# Mutating an antibody Fv against a bacterial response regulatory domain-containing protein

Target sequence: METIGKVLLVEAKKCDREVLPKLLKCLGFQTIVAENTEEALSLLKSNEGNKIDAILLSVEILNTNALDLIEWLRKRHKDDEIIISSCEPLDELLCNTLGVAFVQKPITNFKTIDIALSNAILNRKARSQK

Starting Fv, numbered sequentially along each chain: VH: EVQLVQSGAEVKKPGSSVKVSCKASGYTFDDYPINWVRQAPGQGLEWMGEIFALNDMTFYAQKFQGRVTITADKSTSTAYMELSSLRSEDTAVYYCARLVREYYYIYSLDYWGQGTTVTVSS VL: DIQMTQSPSSLSASVGDRVTITCRISENADDNLAWYQQKPGKAPKLLIYAADNLEDGVPSRFSGSGSGTDFTLTISSLQPEDFATYYCQHDSLDTTTFGQGTKLEIK

Structure prediction before any mutation:
Amino acid sequence: METIGKVLLVEAKKCDREVLPKLLKCLGFQTIVAENTEEALSLLKSNEGNKIDAILLSVEILNTNALDLIEWLRKRHKDDEIIISSCEPLDELLCNTLGVAFVQKPITNFKTIDIALSNAILNRKARSQK
Amino acid sequence: EVQLVQSGAEVKKPGSSVKVSCKASGYTFDDYPINWVRQAPGQGLEWMGEIFALNDMTFYAQKFQGRVTITADKSTSTAYMELSSLRSEDTAVYYCARLVREYYYIYSLDYWGQGTTVTVSS
Amino acid sequence: DIQMTQSPSSLSASVGDRVTITCRISENADDNLAWYQQKPGKAPKLLIYAADNLEDGVPSRFSGSGSGTDFTLTISSLQPEDFATYYCQHDSLDTTTFGQGTKLEIK
């Protein structure tokens, strides 16, 4: 299957940095991995950032750094290109309030993450065509 | 060439269990989910469940929850479906099929096994 | 629960006829619908995916159309080998649902 988009995966946990890219590849996504939001933001500000189609921020619980990344994207009207994946149920309520896509961890249904990332990529493509 | 080869026909008594195998070849087994679908005589297709061997994600139709167990052995590229507490209405042909991603979040069953007939009678 | 209803449940037709089979889904499926052909004693065979995309090796007399809740499979000129049962299928988040089937018989 040919790749259908490039995903910036932000994941601090080593075992998940090994597992999540494999799942995303099976779903047809190419991945770039960042270990934290600072590294992710650096990539997004570089020329490579223009090639990133969607962002998957994988955390145990949302923190200030994650919220700063969301705000940075919101100022650029790109907050519909990020998916938050978190273990904390209260983070879903926060994401719903912010209008940001959310996927509960652990990922027990691969189609959930496929839908979320696909929609993010399609949002980006629709914006670029206008 | 993608192939799914299933185990042979079985005759079972009510209350027993059956385990059907589905051996995959011609592709990377771990990369594609396997679905189980049955068809009672003269009836339509009925989905039973799905397994993604990559991470052992399984899903079961509500009707079969508690009676069906779907597993996979990556080392032999084989999926299994076990149905317990068999009843006469479980008499059917049981199929395995490969799930493929066609387009953004759209999936279809592109290759099917030959089917395994399970007959439940006293 | 997702309900999928095919119409008609059965029909008789002659070689050369144009046949239309419909599938209605109880929720919006966008273009996430597949069509399968099943001959007696054989496994189903994928014909159409994503509503209107023909699977490789399927004759061009088969076509699909529709989106949302209403979908159509058309056979433009029936051949003897087309007499079979046809199923629509929708794959949702954690379930897969088939229509009840349409049996196409020779007249």

All structures and binding outcomes here are computed predictions, not laboratory measurements.

## The CDR3 loops

Q: Light Ser92 only grazes target Lys111. What does S92D do?

A: Predicted binding is far weaker, and the candidate cannot be placed reliably on the target. A second negative charge may disturb the loop beside light Asp91, which forms a salt bridge with that lysine.

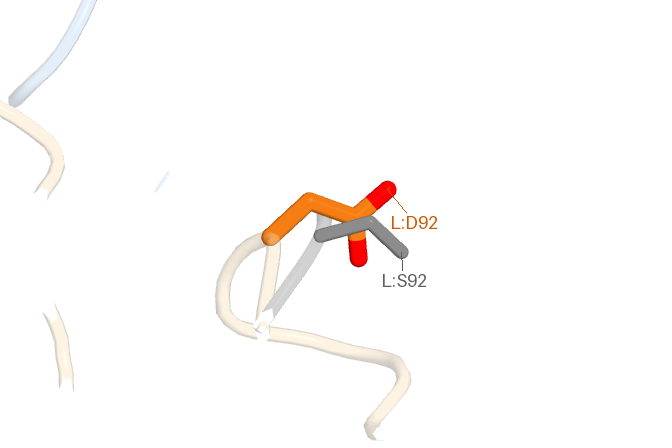
Light S92D, with no target residue near enough to draw; close-ups show old side chains in gray, new ones in orange and target residues in blue. Each close-up shows one of several predicted models, with close polar atoms joined by dashes; the discussion ignores those that don't recur across predictions.

Q: Heavy Tyr107 rests against target Phe110 and Lys111 and hydrogen-bonds to Asp114. How does Y107L fare?

A: Predicted affinity falls sharply, leaving no dependable binding geometry. Leucine is hydrophobic, but the site probably needs the missing ring, hydroxyl or both.

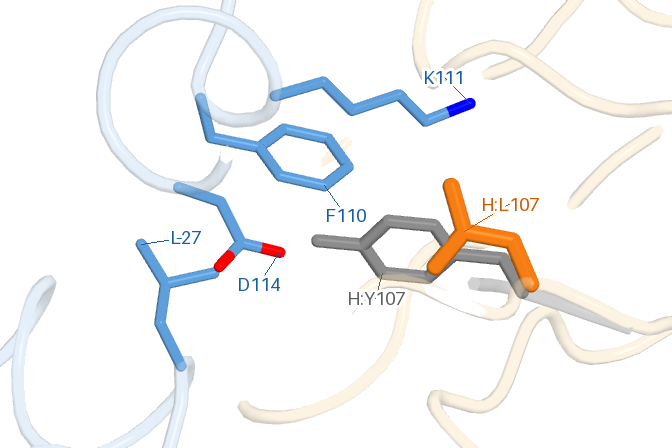
Heavy Y107L with target Leu27, Phe110, Lys111 and Asp114.

Q: Heavy Arg101 touches target Ile4 and Leu27, forms a salt bridge with Asp114, and hydrogen-bonds to Ser118 and the Leu27 backbone. What follows from R101K?

A: The modelled interface improves, and this candidate becomes the parent sequence, the basis for further mutations. Lysine keeps every contact except the bond to target Ser118. Its smaller charged tip may fit more easily, though the contacts alone do not explain the gain.

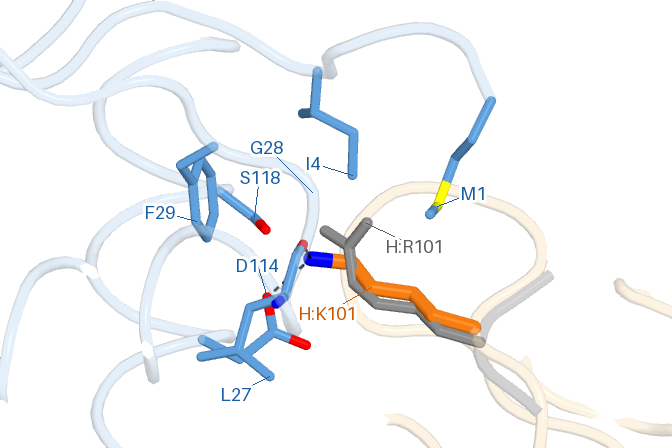
Heavy R101K among target Ile4, Leu27, Asp114 and Ser118.

Q: What happens when light Ser92, at the fringe of target Lys111, takes the mutation S92Y?

A: Predicted binding is about the same, so serine stays. The tyrosine merely brushes target Ile115, suggesting room for bulk but little to grip. The backbone hydrogen bond of light Leu93 moves from target Asn109 to Lys111, while heavy Phe52 leaves target Cys26 and heavy Phe59 leaves target Phe110.

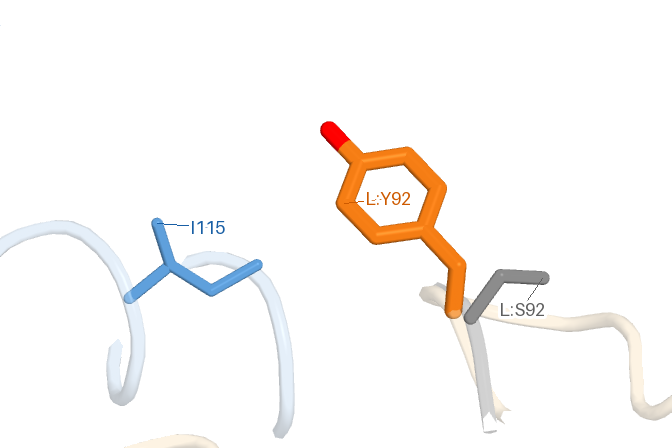
Light S92Y beside target Ile115.

## Heavy CDR2 and CDR3

Q: Heavy Ala53 has no lasting contact with the target. What is the effect of A53P?

A: Predicted affinity holds roughly steady, and the mutation is not kept. Proline makes no lasting contact either; the loop seems to tolerate its rigidity without benefiting.

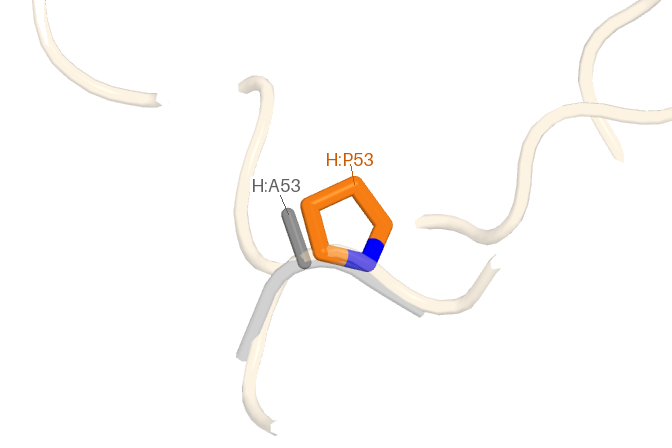
Heavy A53P, with no target residue near enough to draw.

Q: How does heavy Y107I fare, replacing the tyrosine that meets target Phe110, Lys111 and Asp114?

A: The modelled interface deteriorates badly, and no trustworthy complex emerges. Like leucine, isoleucine offers neither a flat ring nor a side-chain hydrogen bond, which probably explains their shared result.

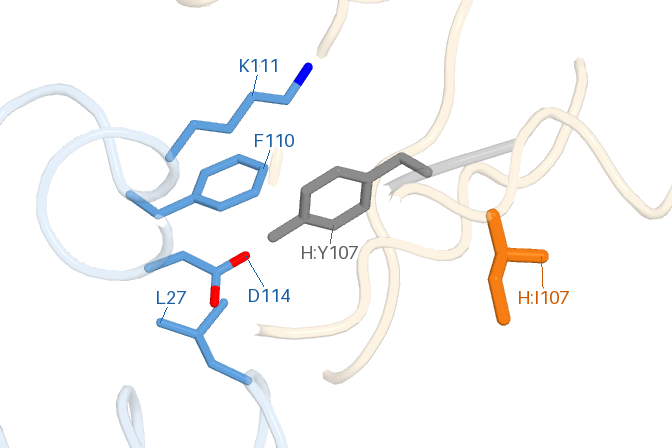
Heavy Y107I with target Leu27, Phe110, Lys111 and Asp114.

Q: Heavy Tyr107 contacts both a positive target residue, Lys111, and a negative one, Asp114. What does Y107E bring?

A: Predicted binding is much weaker, with the Fv's placement uncertain. Glutamate could in principle pair with the lysine, but it lacks the aromatic surface and may repel the aspartate.

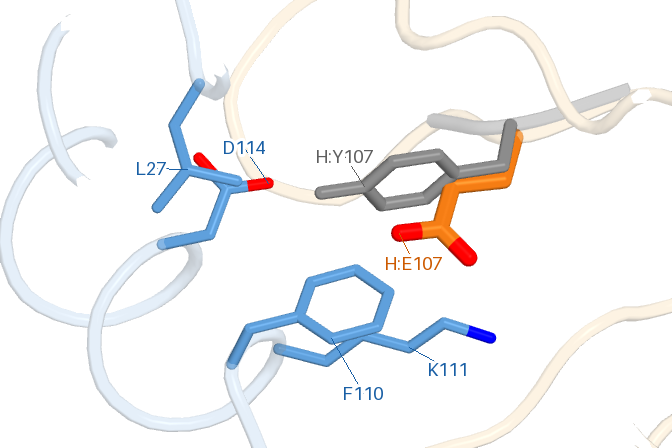
Heavy Y107E near target Leu27, Phe110, Lys111 and Asp114.

Q: Heavy Lys101 touches target Ile4, bonds to the Leu27 backbone and pairs with Asp114. What about K101W?

A: Predicted affinity falls steeply, and no reliable arrangement is found. Tryptophan cannot form the salt bridge and may be too bulky here.

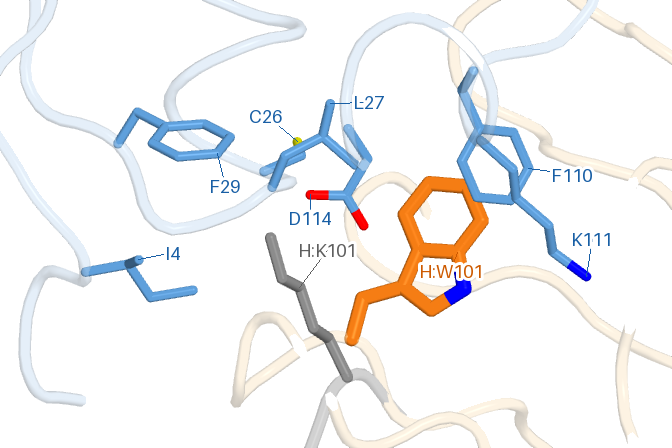
Heavy K101W among target Ile4, Leu27, Phe110 and Asp114.

Q: Heavy Phe59 lies against target Asn109 and Phe110. What does adding a hydroxyl through F59Y do?

A: The modelled interface is about as good as before, and the parent sequence stands. Tyrosine retains target Asn109 but loses Phe110, while heavy Leu54 gains target Lys22. These shifts may cancel out.

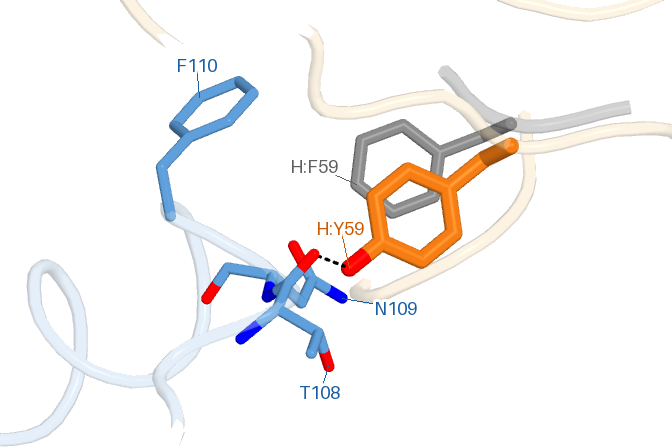
Heavy F59Y beside target Thr108, Asn109 and Phe110.

## The target helix around Ile115

Q: Heavy Tyr105 leans on target Ile115 and Ser118. How does Y105L compare?

A: Predicted binding is stronger, and the mutation joins the parent sequence. Leucine keeps both contacts and adds target Asp114. Heavy Tyr104 gains a hydrogen bond to the target Ile4 backbone and heavy Phe59 reaches target Thr108, although heavy Lys101 loses target Ile4. The more compact side chain probably lets the loop settle against the helix.

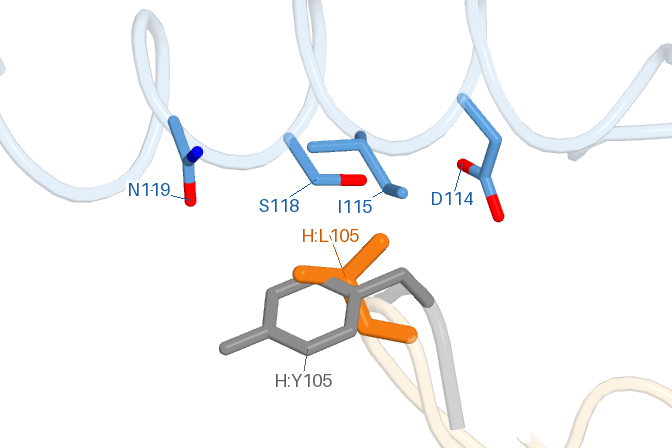
Heavy Y105L with target Asp114, Ile115, Ser118 and Asn119.

Q: Heavy Leu105 now covers target Asp114, Ile115 and Ser118. What comes of L105Q?

A: Predicted affinity falls, so leucine stays. Glutamine touches only target Ile115, and the contacts just gained by heavy Tyr104 and Phe59 disappear, while heavy Lys101 regains target Ile4. A polar amide likely suits this patch less well than leucine's hydrophobic branch.

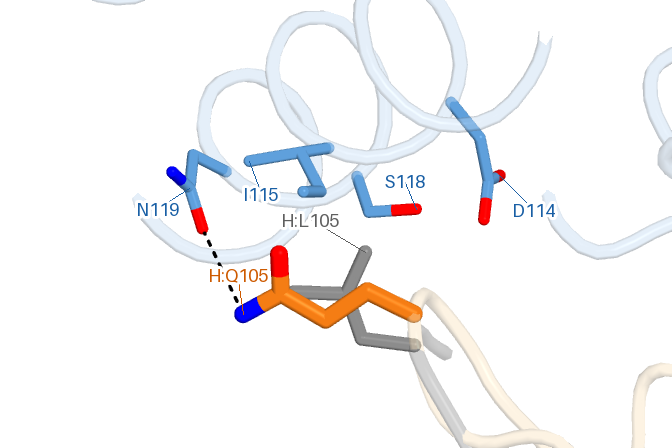
Heavy L105Q with target Asp114, Ile115, Ser118 and Asn119.

## Around target Leu23, Leu27 and Phe110

Q: Heavy Asn55, in CDR2, makes no consistent target contact. What does N55V change?

A: Predicted affinity rises, making this candidate the parent sequence. Valine meets target Leu23, while heavy Phe59 lets go of target Thr108. Covering a hydrophobic side chain on the target helix is the likely benefit.

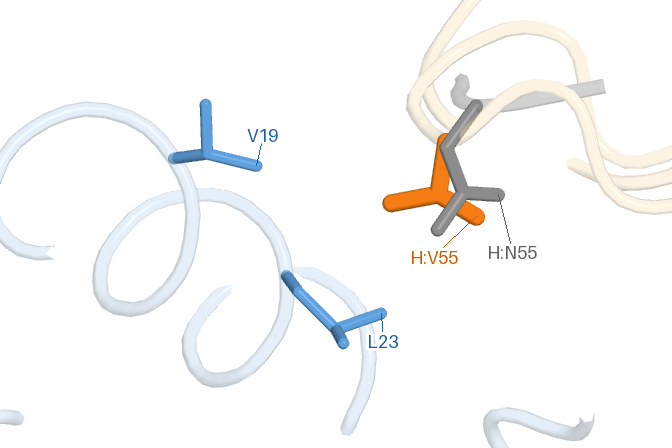
Heavy N55V near target Val19 and Leu23.

Q: Heavy Glu50 begins with a salt bridge to target Lys111, but in this parent sequence only skims that residue and Phe110. How does E50D fare?

A: The modelled interface deteriorates, and glutamate is retained. Aspartate skims the same pair; heavy Phe59 loses target Phe110, and light Leu93 gains target Ile115. The shorter acid may hold its charge farther from the lysine, but the contacts give no clear explanation.

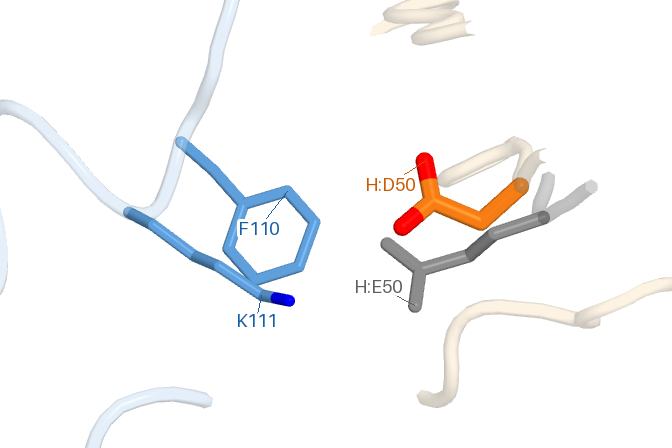
Heavy E50D beside target Phe110 and Lys111.

Q: Heavy Lys101 links the target's Leu27 backbone and Asp114. What results from K101F?

A: Predicted binding is far weaker. Phenylalanine lies against target Cys26, Leu27 and Phe110 but makes neither polar link. Heavy Tyr104 also loses its bond to target Ile4 and its contacts with Ile121 and Leu122. Hydrophobic contact apparently cannot replace the positive charge.

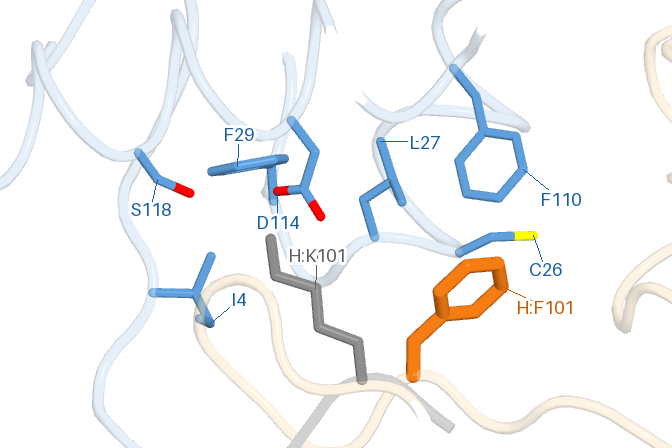
Heavy K101F among target Cys26, Leu27, Phe110 and Asp114.

Q: Heavy Phe52 nestles against target Leu23, Cys26 and Phe110. What does F52M do?

A: Predicted affinity falls, and phenylalanine stays. Methionine reaches the same residues, so lost partners are not the explanation. A rigid ring may fill the space better than a flexible chain.

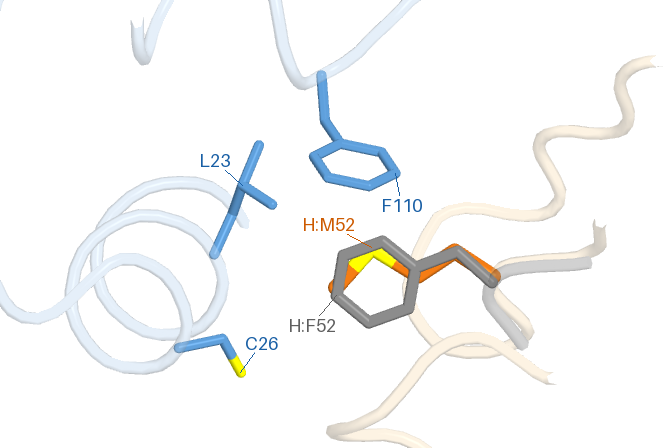
Heavy F52M with target Leu23, Cys26 and Phe110.

Q: Heavy Tyr107 still sits on target Phe110 and Lys111, bonded to Asp114. How does Y107M turn out?

A: The modelled interface deteriorates severely, with no credible placement of the Fv. Even a flexible hydrophobic chain seems unable to stand in for the ring and hydroxyl.

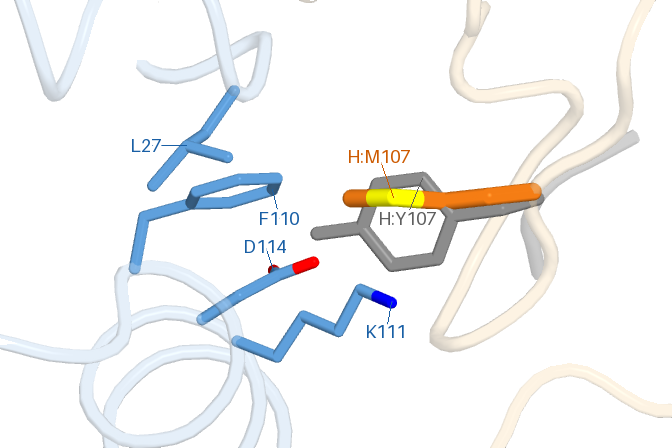
Heavy Y107M near target Leu27, Phe110, Lys111 and Asp114.

Q: What happens when heavy F52K puts a charge where the ring meets target Leu23, Cys26 and Phe110?

A: Predicted binding is much weaker, and the Fv shifts on the target. Lysine keeps target Cys26 and Phe110 but loses Leu23. Heavy Asp31, Pro33 and Met57 part from target Cys26, Phe110 and Ile107, respectively. This hydrophobic patch probably accommodates a charge poorly.

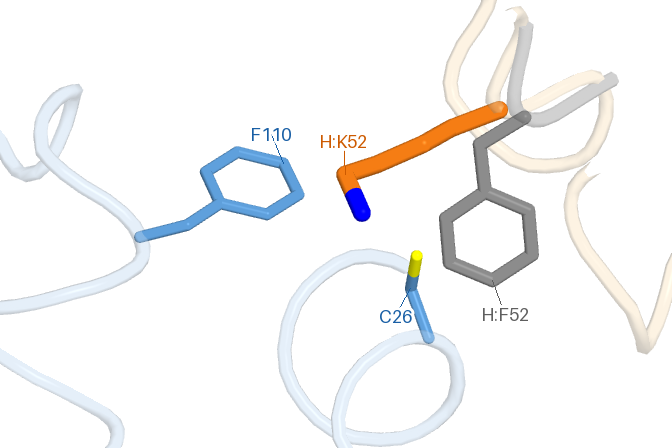
Heavy F52K beside target Cys26 and Phe110.

## The whole interface

The best design carries heavy N55V + R101K + Y105L. Its predicted binding is far stronger than that of the starting Fv, and its interface is modelled with confidence.

Final sequence: VH: EVQLVQSGAEVKKPGSSVKVSCKASGYTFDDYPINWVRQAPGQGLEWMGEIFALVDMTFYAQKFQGRVTITADKSTSTAYMELSSLRSEDTAVYYCARLVKEYYLIYSLDYWGQGTTVTVSS VL: DIQMTQSPSSLSASVGDRVTITCRISENADDNLAWYQQKPGKAPKLLIYAADNLEDGVPSRFSGSGSGTDFTLTISSLQPEDFATYYCQHDSLDTTTFGQGTKLEIK

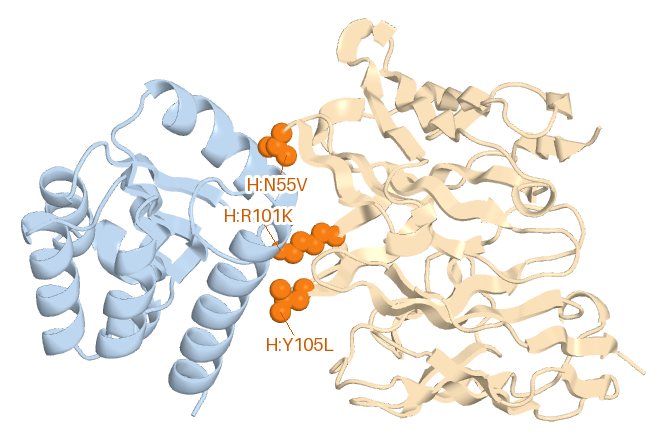
The final complex, with the target pale blue, the binder pale orange and the mutated side chains as orange spheres.

The predictions favor two partners for target Asp114: a positive charge at heavy 101, preferably lysine, and tyrosine at heavy 107. Around them, they favor hydrophobic side chains of particular shapes: phenylalanine at heavy 52 against target Leu23, Cys26 and Phe110, valine at heavy 55 on target Leu23, and leucine at heavy 105 against target Ile115. Glutamate is preferred over aspartate at heavy 50.

Heavy Met57 and Tyr104 and light Asp91 and Leu93 also carry the modelled interface, though no candidate tests them. Heavy A53P, heavy F59Y and light S92Y each make little predicted difference.

The predictions argue against aromatic residues at heavy 101, nonaromatic replacements at heavy 107 or 52, glutamine at heavy 105 and aspartate at light 92.